Interviewer: The target is the YueH-like protein from Salinicoccus, possibly just one domain of it: MQQTKIDIGGATAPAYIYDNDKETYIISIPYINFSLELSQALPREDAEDEIIAHLFHMMDEDECAEIAGTLMDAADKQ

The starting binder is a nanobody, numbered sequentially along its chain: EVQLQASGGGFVQPGGSLRLSCAASGATSNTPLTGWFRQAPGKEREFVSAILTSAGETHYYADSVKGRFTISRDNSKNTVYLQMNSLRAEDTATYYCAWLLRPGRSSYKSYWGQGTQVTVSS

Structure prediction before any mutation:
Amino acid sequence: MQQTKIDIGGATAPAYIYDNDKETYIISIPYINFSLELSQALPREDAEDEIIAHLFHMMDEDECAEIAGTLMDAADKQ
Amino acid sequence: EVQLQASGGGFVQPGGSLRLSCAASGATSNTPLTGWFRQAPGKEREFVSAILTSAGETHYYADSVKGRFTISRDNSKNTVYLQMNSLRAEDTATYYCAWLLRPGRSSYKSYWGQGTQVTVSS
């Protein structure tokens, strides 16, 4: 499991990326009650789009894009 | 460089239906996410619905509109629709469409329409 830090509204929050048997990623951001399971077969751009779609309702698009990129950077390091 | 025109709002009685349209013009390729937000006077803008088309088609709805609203997208017309059924007084708001374009890695641009007014009152 990888841990990374993301910026939410100017504050740093932990995020966790779990590799589920090399089939999916399970992503958790406890501070905002966010949890998402993504297929590892998704191209990175599609995975980022799905993360953004789940964040879009609670934060602006620049913040969503930055968080999605940070999460996938951490996922790729596994 | 993308311009959005939202339309289809109006005055309707509770229980009624409206269909909102949001037509995009300009460079609309690579637009994986489109959606609708609404804002009532004195309140913050809130999410209504979105459609993700990156790896198939996924529809998202706020809990308050599930089962009553349906989002769809017609790529041949560069238009996203929101079918609103069983309308309630609390659905009264200005409805805004948003289109997210992905010009590069981990970056995107959002475009917002000017909004269309929906008023639900007896």

How does it sit?

Designer: It lies against a largely helical, acidic surface. The binder's Leu33, Phe37 and Leu100 gather around the target's Phe56, while its Leu52 and Tyr60 cover the target's Ala53. From CDR3, Arg102 forms salt bridges with the target's Glu45 and Asp49. All structures and binding effects here come from calculation, not measurement.

Interviewer: What does P103I, in CDR3, do?

Designer: It is predicted to strengthen binding greatly, and becomes the working design. Neither proline nor isoleucine keeps steady contact with the target, but the binder's Ser106 gains a backbone hydrogen bond to the target's Glu48. Removing proline's constraint may let the loop settle differently.

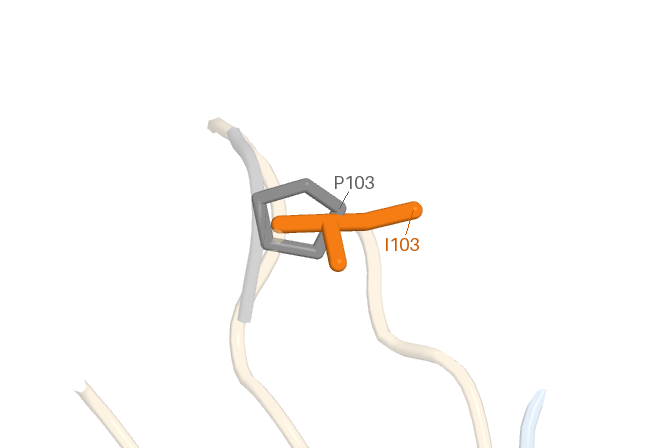
P103I has no target residue near enough to draw; close-ups show old side chains in gray, new ones in orange and target residues in blue. Each close-up shows one of several predicted models, with close polar atoms joined by dashes; the text goes by what most predictions agree on, which may be fewer bonds.

Interviewer: And R102H, next door?

Designer: The calculation strongly disfavors it. Histidine hydrogen-bonds to the target's Glu45 and Asp49, but arginine's salt bridges are gone, as is the backbone hydrogen bond from the binder's Ser110 to the target's Glu61. This acidic patch probably suits a long, positive side chain better than a short, mostly neutral one.

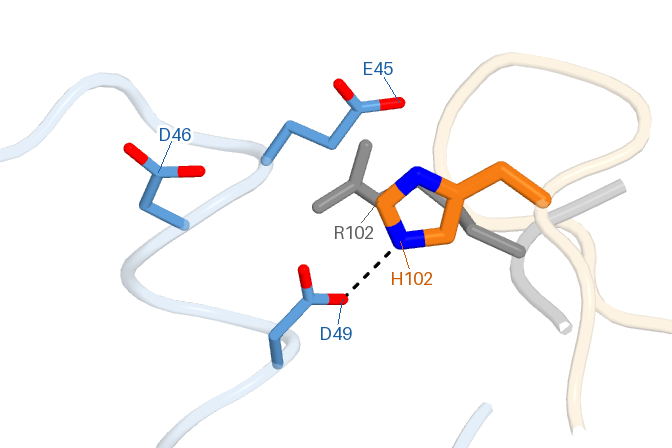
R102H with the target's Glu45, Asp46 and Asp49.

Interviewer: What about L33F in CDR1 with S110M in CDR3?

Designer: That variant is predicted to bind far worse. Leu33 rested against the target's Ala53 and Phe56, and Ser110 hydrogen-bonded to its Glu61. The variant has no reliable placement, so I can't describe new contacts or blame either replacement separately.

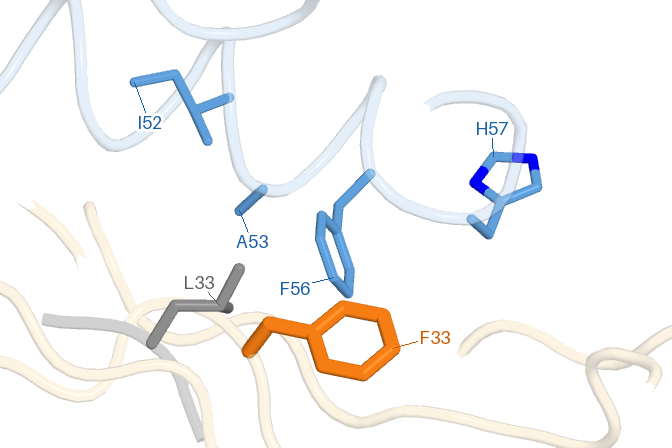
L33F with the target's Ile52, Ala53, Phe56 and His57.

Interviewer: And L33M alone?

Designer: It is predicted to weaken binding sharply. Methionine still touches the target's Ala53 and Phe56, but the binder's Leu52 loses the target's Asp49, and its Tyr60 loses Ala53. Leucine's branched shape may help seat those neighbors.

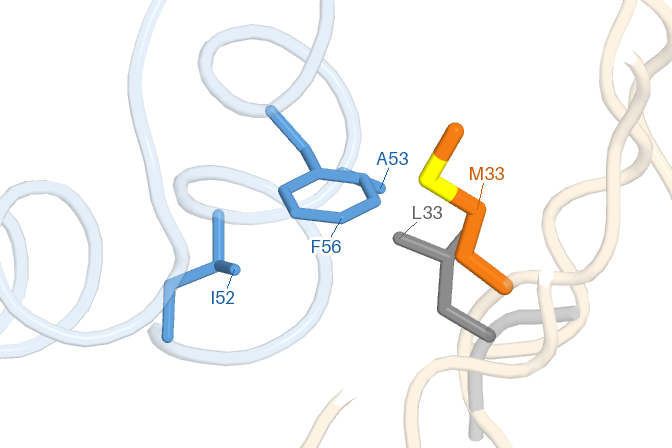
L33M with the target's Ile52, Ala53 and Phe56.

Interviewer: How does L52Y, in CDR2, fare?

Designer: It is heavily disfavored by the calculation. Leucine lay along the target's Asp49, Glu50 and Ala53. A tyrosine ring may be too bulky so close to the helix, though the variant's position is too uncertain to tell.

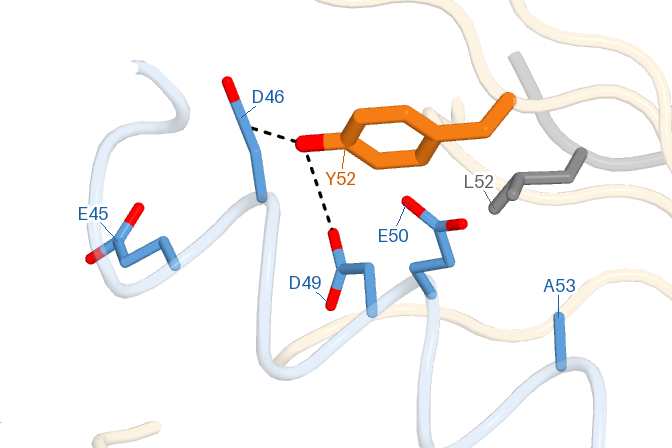
L52Y with the target's Asp49, Glu50 and Ala53.

Interviewer: What happens with S106T, in CDR3?

Designer: It is predicted to diminish binding. Serine hydrogen-bonded to the target's Glu48 through both side chain and backbone, whereas threonine only grazes the target's Ala65. It seems to give up those bonds with little in return.

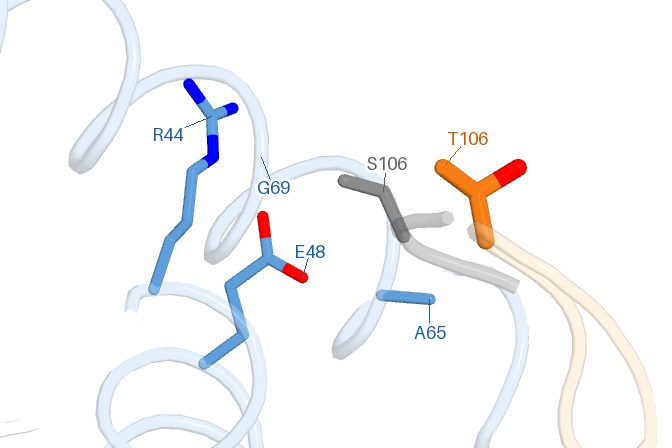
S106T with the target's Glu48, Ala65 and Gly69.

Interviewer: And S54P in CDR2 together with S110T?

Designer: Predicted binding is much worse. Proline keeps serine's contact with the target's Asp49 and adds Asp46; threonine keeps the hydrogen bonds to its Glu61 and reaches Phe56. Elsewhere, the binder's Tyr60 leaves the target's Ala53, and its Ser106 loses the backbone bond to Glu48. These mixed changes don't explain so large a drop, or single out either replacement.

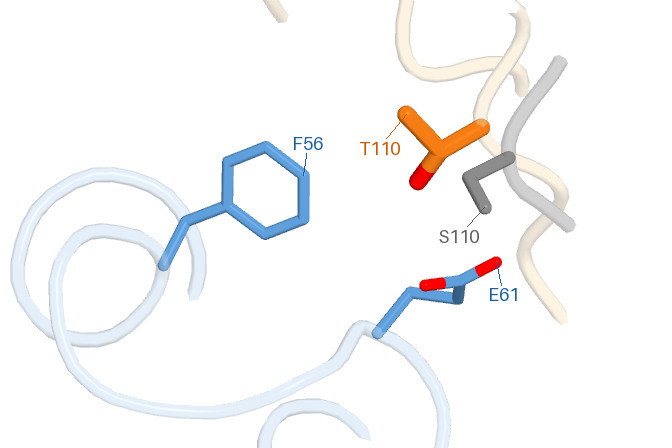
S110T with the target's Phe56 and Glu61.

Interviewer: What does R105Y do in CDR3?

Designer: Predicted binding is essentially unchanged, so the working design keeps arginine. Arg105 sat near the target's Arg44, a like charge. Tyrosine removes that pairing but makes no lasting contact, and the binder's Ser106 loses its backbone bond to the target's Glu48. The effects may cancel.

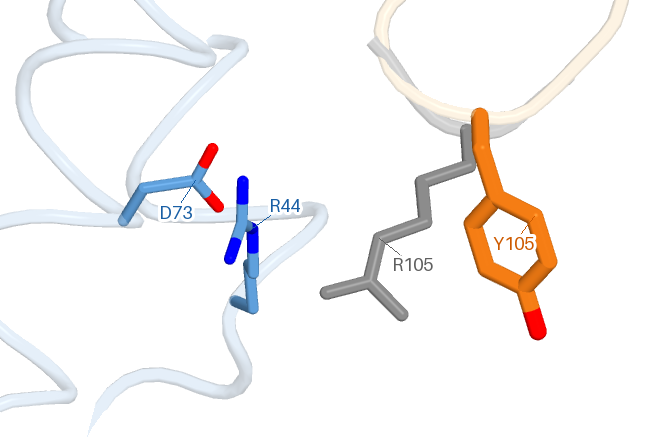
R105Y with the target's Arg44 and Asp73.

Interviewer: And R105T?

Designer: The calculation is indifferent to it, and arginine stays. Threonine also ends the pairing with the target's Arg44, finds no stable partner and costs that same backbone bond. The position appears tolerant.

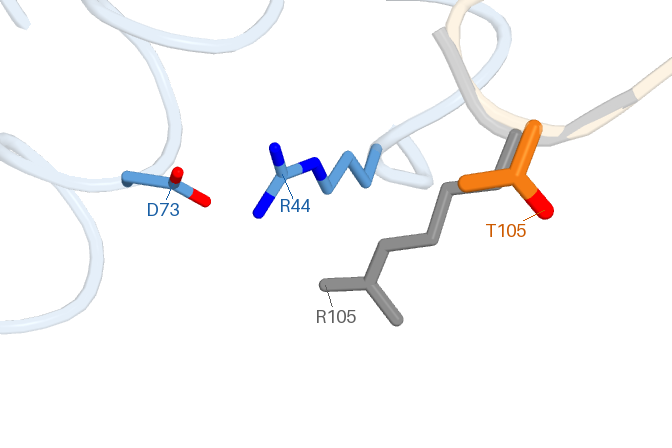
R105T with the target's Arg44 and Asp73.

Interviewer: What about L33R?

Designer: It is predicted to diminish binding greatly. No dependable pose emerges, but leucine's partners were the target's nonpolar Ala53 and Phe56. Burying a charge there is probably costly, even on an acidic target.

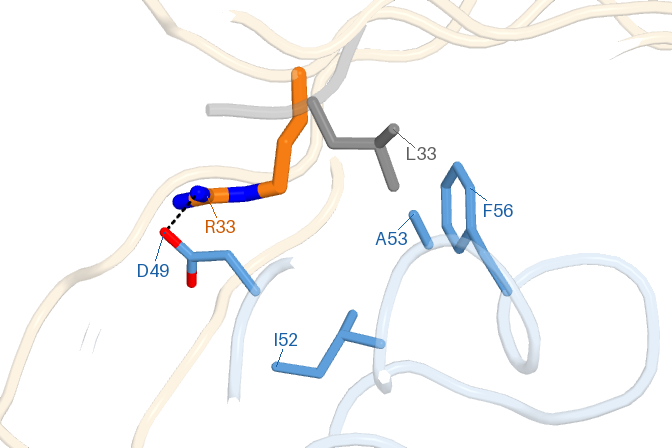
L33R with the target's Asp49, Ile52, Ala53 and Phe56.

Interviewer: Suppose R105W comes with Y108V, also in CDR3?

Designer: The pair is strongly disfavored by the calculation, with no trustworthy placement. Arg105 merely neighbored the target's Arg44, while Tyr108 hydrogen-bonded to its Asp49 and lay against Ile52 and Ala65. Valine lacks that reach and hydroxyl, so I suspect the tyrosine's loss, though tryptophan could contribute.

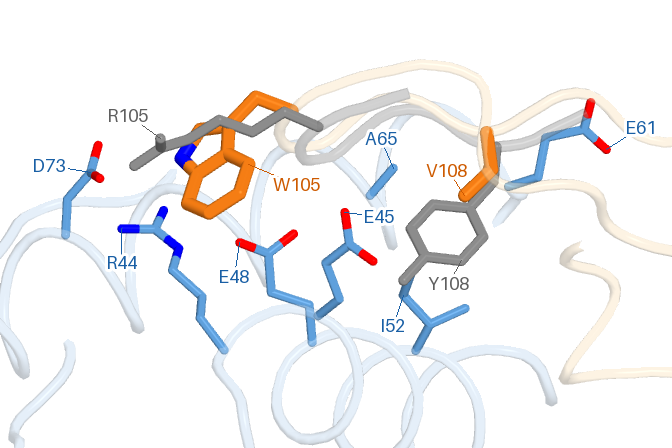
Y108V and R105W with the target's Arg44, Ile52, Glu61 and Ala65.

Interviewer: And L100Y, in the same loop?

Designer: It is predicted to bind much worse. Tyrosine touches the target's Phe56 and Glu61, as leucine did, and the binder's Phe47 and Ala50 now reach Phe56 too. However, the binder's Leu52 leaves the target's Ala53, and its Ser106 and Ser110 lose their backbone bonds to the target. The larger ring may push the interface out of register.

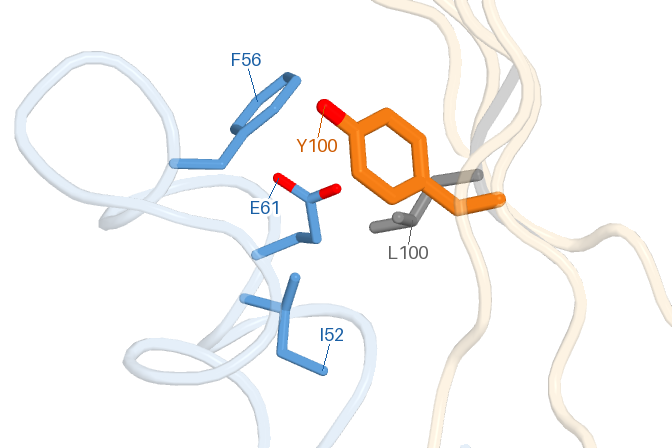
L100Y with the target's Ile52, Phe56 and Glu61.

Interviewer: How about L33P?

Designer: It is predicted to weaken binding severely, and its placement is unresolved. Proline may distort CDR1 and fall short of the target's Ala53 and Phe56, which leucine reached.

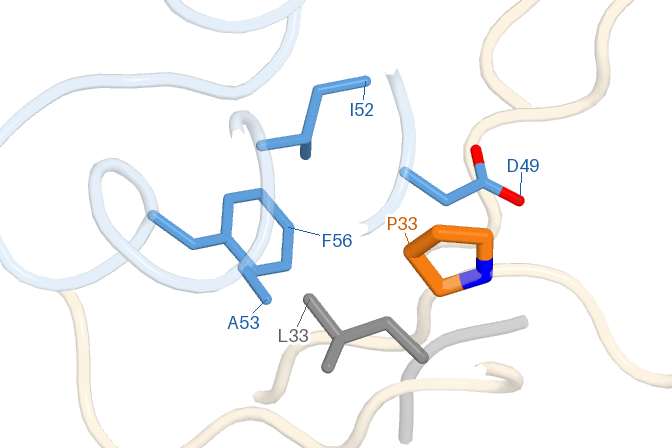
L33P with the target's Ile52, Ala53 and Phe56.

Interviewer: What does S110A do?

Designer: It is predicted to boost binding, and joins P103I in the working design. Alanine gives up serine's side-chain hydrogen bond to the target's Glu61, keeps the backbone one and gains contact with the target's Phe56. The binder's Ser106 loses its backbone bond to Glu48, so that bond seems dispensable. A small nonpolar group apparently suits the edge of Phe56.

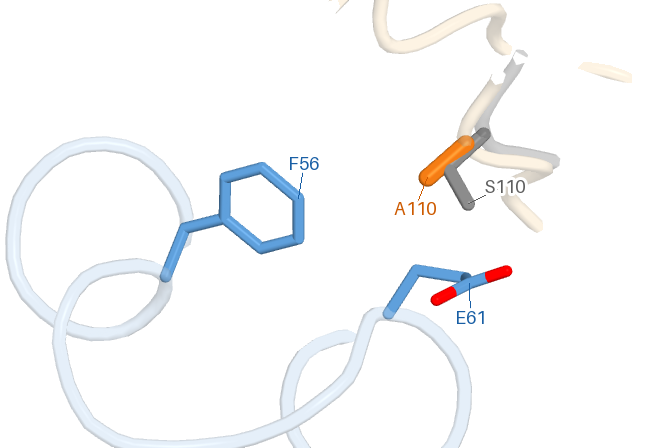
S110A with the target's Phe56 and Glu61.

Interviewer: And L100V combined with S106P?

Designer: The calculation favors this variant, so both replacements carry forward. Valine keeps contact with the target's Phe56 but releases Glu61, which the binder's Tyr108 now touches. Proline trades serine's hydrogen bond to the target's Glu48 for a fit against Glu48, Ala65 and Gly69. The binder's Arg105 also leaves the target's Arg44. Proline may fill a shallow surface that threonine only brushed, but neither replacement can be credited alone.

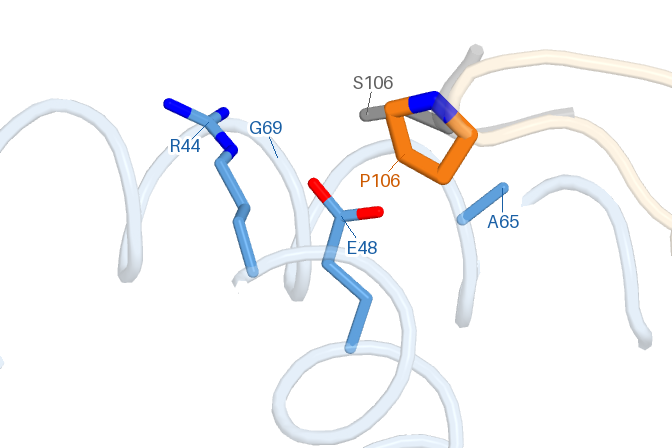
S106P with the target's Glu48, Ala65 and Gly69.

Interviewer: What about L52I with Y108S?

Designer: Together they are predicted to weaken binding greatly, and the pose is uncertain. Leu52 covered the target's Asp49, Glu50 and Ala53; Tyr108 hydrogen-bonded to its Asp49 and stretched across Ile52, Glu61 and Ala65. Serine could hardly span that surface, but isoleucine's different branching may matter too.

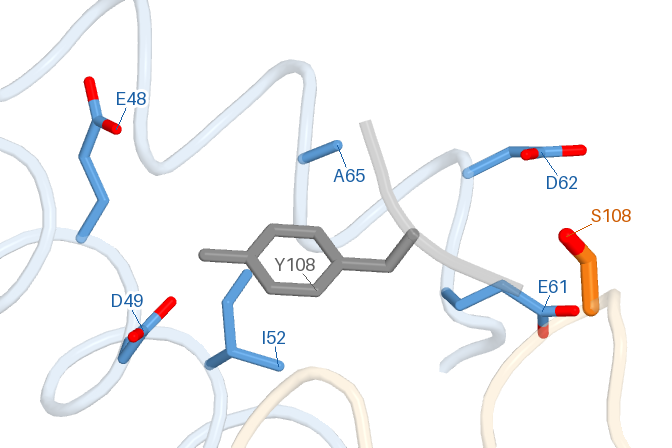
Y108S, with the variant laid onto the earlier design's pose, beside the target's Asp49, Ile52, Glu61 and Ala65.

Interviewer: And A55L, in CDR2?

Designer: It is predicted to bind worse, so alanine stays. Alanine touched the target's Asp46, whereas leucine meets its Leu42 instead. That nonpolar contact apparently doesn't make up for the close fit beside Asp46.

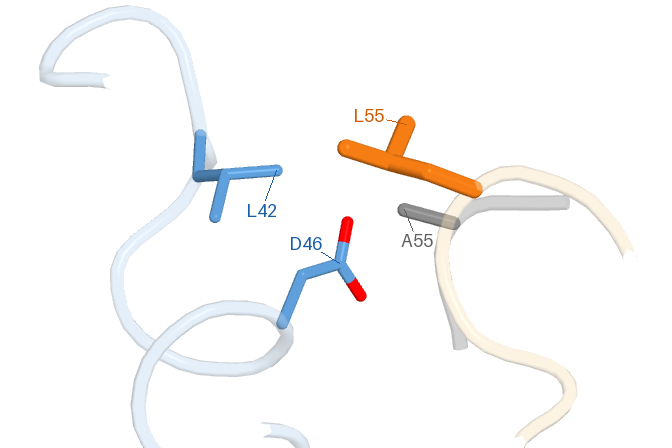
A55L with the target's Leu42 and Asp46.

Interviewer: Which design comes out best overall?

Designer: The one carrying L100V, P103I, S106P and S110A, all in CDR3. It has a confidently modelled interface and is predicted to bind far better than the starting nanobody: EVQLQASGGGFVQPGGSLRLSCAASGATSNTPLTGWFRQAPGKEREFVSAILTSAGETHYYADSVKGRFTISRDNSKNTVYLQMNSLRAEDTATYYCAWVLRIGRPSYKAYWGQGTQVTVSS

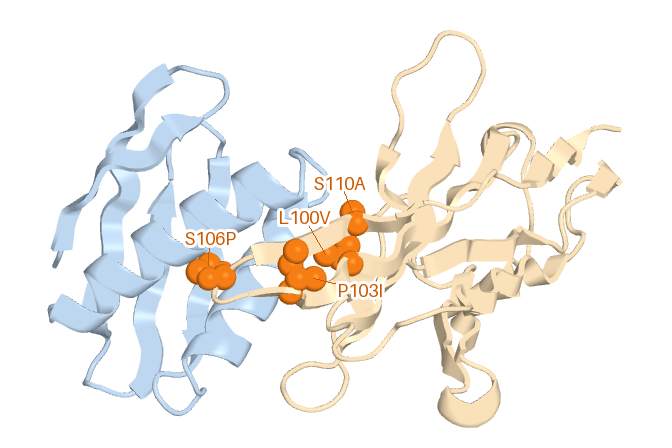
The final complex, with the target in pale blue, the binder in pale orange and side chains that differ from the start as orange spheres.

Interviewer: So what does this target want from a binder?

Designer: The predictions favor a close nonpolar fit around the target's Ala53 and Phe56. The binder supplies it with leucines at 33 and 52, a modest aliphatic residue at 100 and alanine at 110, supported by framework aromatics.

Along the acidic helix, they favor the binder's Arg102, which in the final model forms salt bridges with the target's Glu48 and Asp49, while the more tolerant position 105 pairs its arginine with Glu45. They also favor isoleucine over proline at 103, a small residue at 55 and, alongside Val100, proline at 106. Tyr108 looks worth keeping for its ring and hydroxyl, though it was only replaced in pairs.

They disfavor every replacement tried at the binder's Leu33, tyrosine at 52 or 100, threonine at 106, leucine at 55 and histidine in place of Arg102.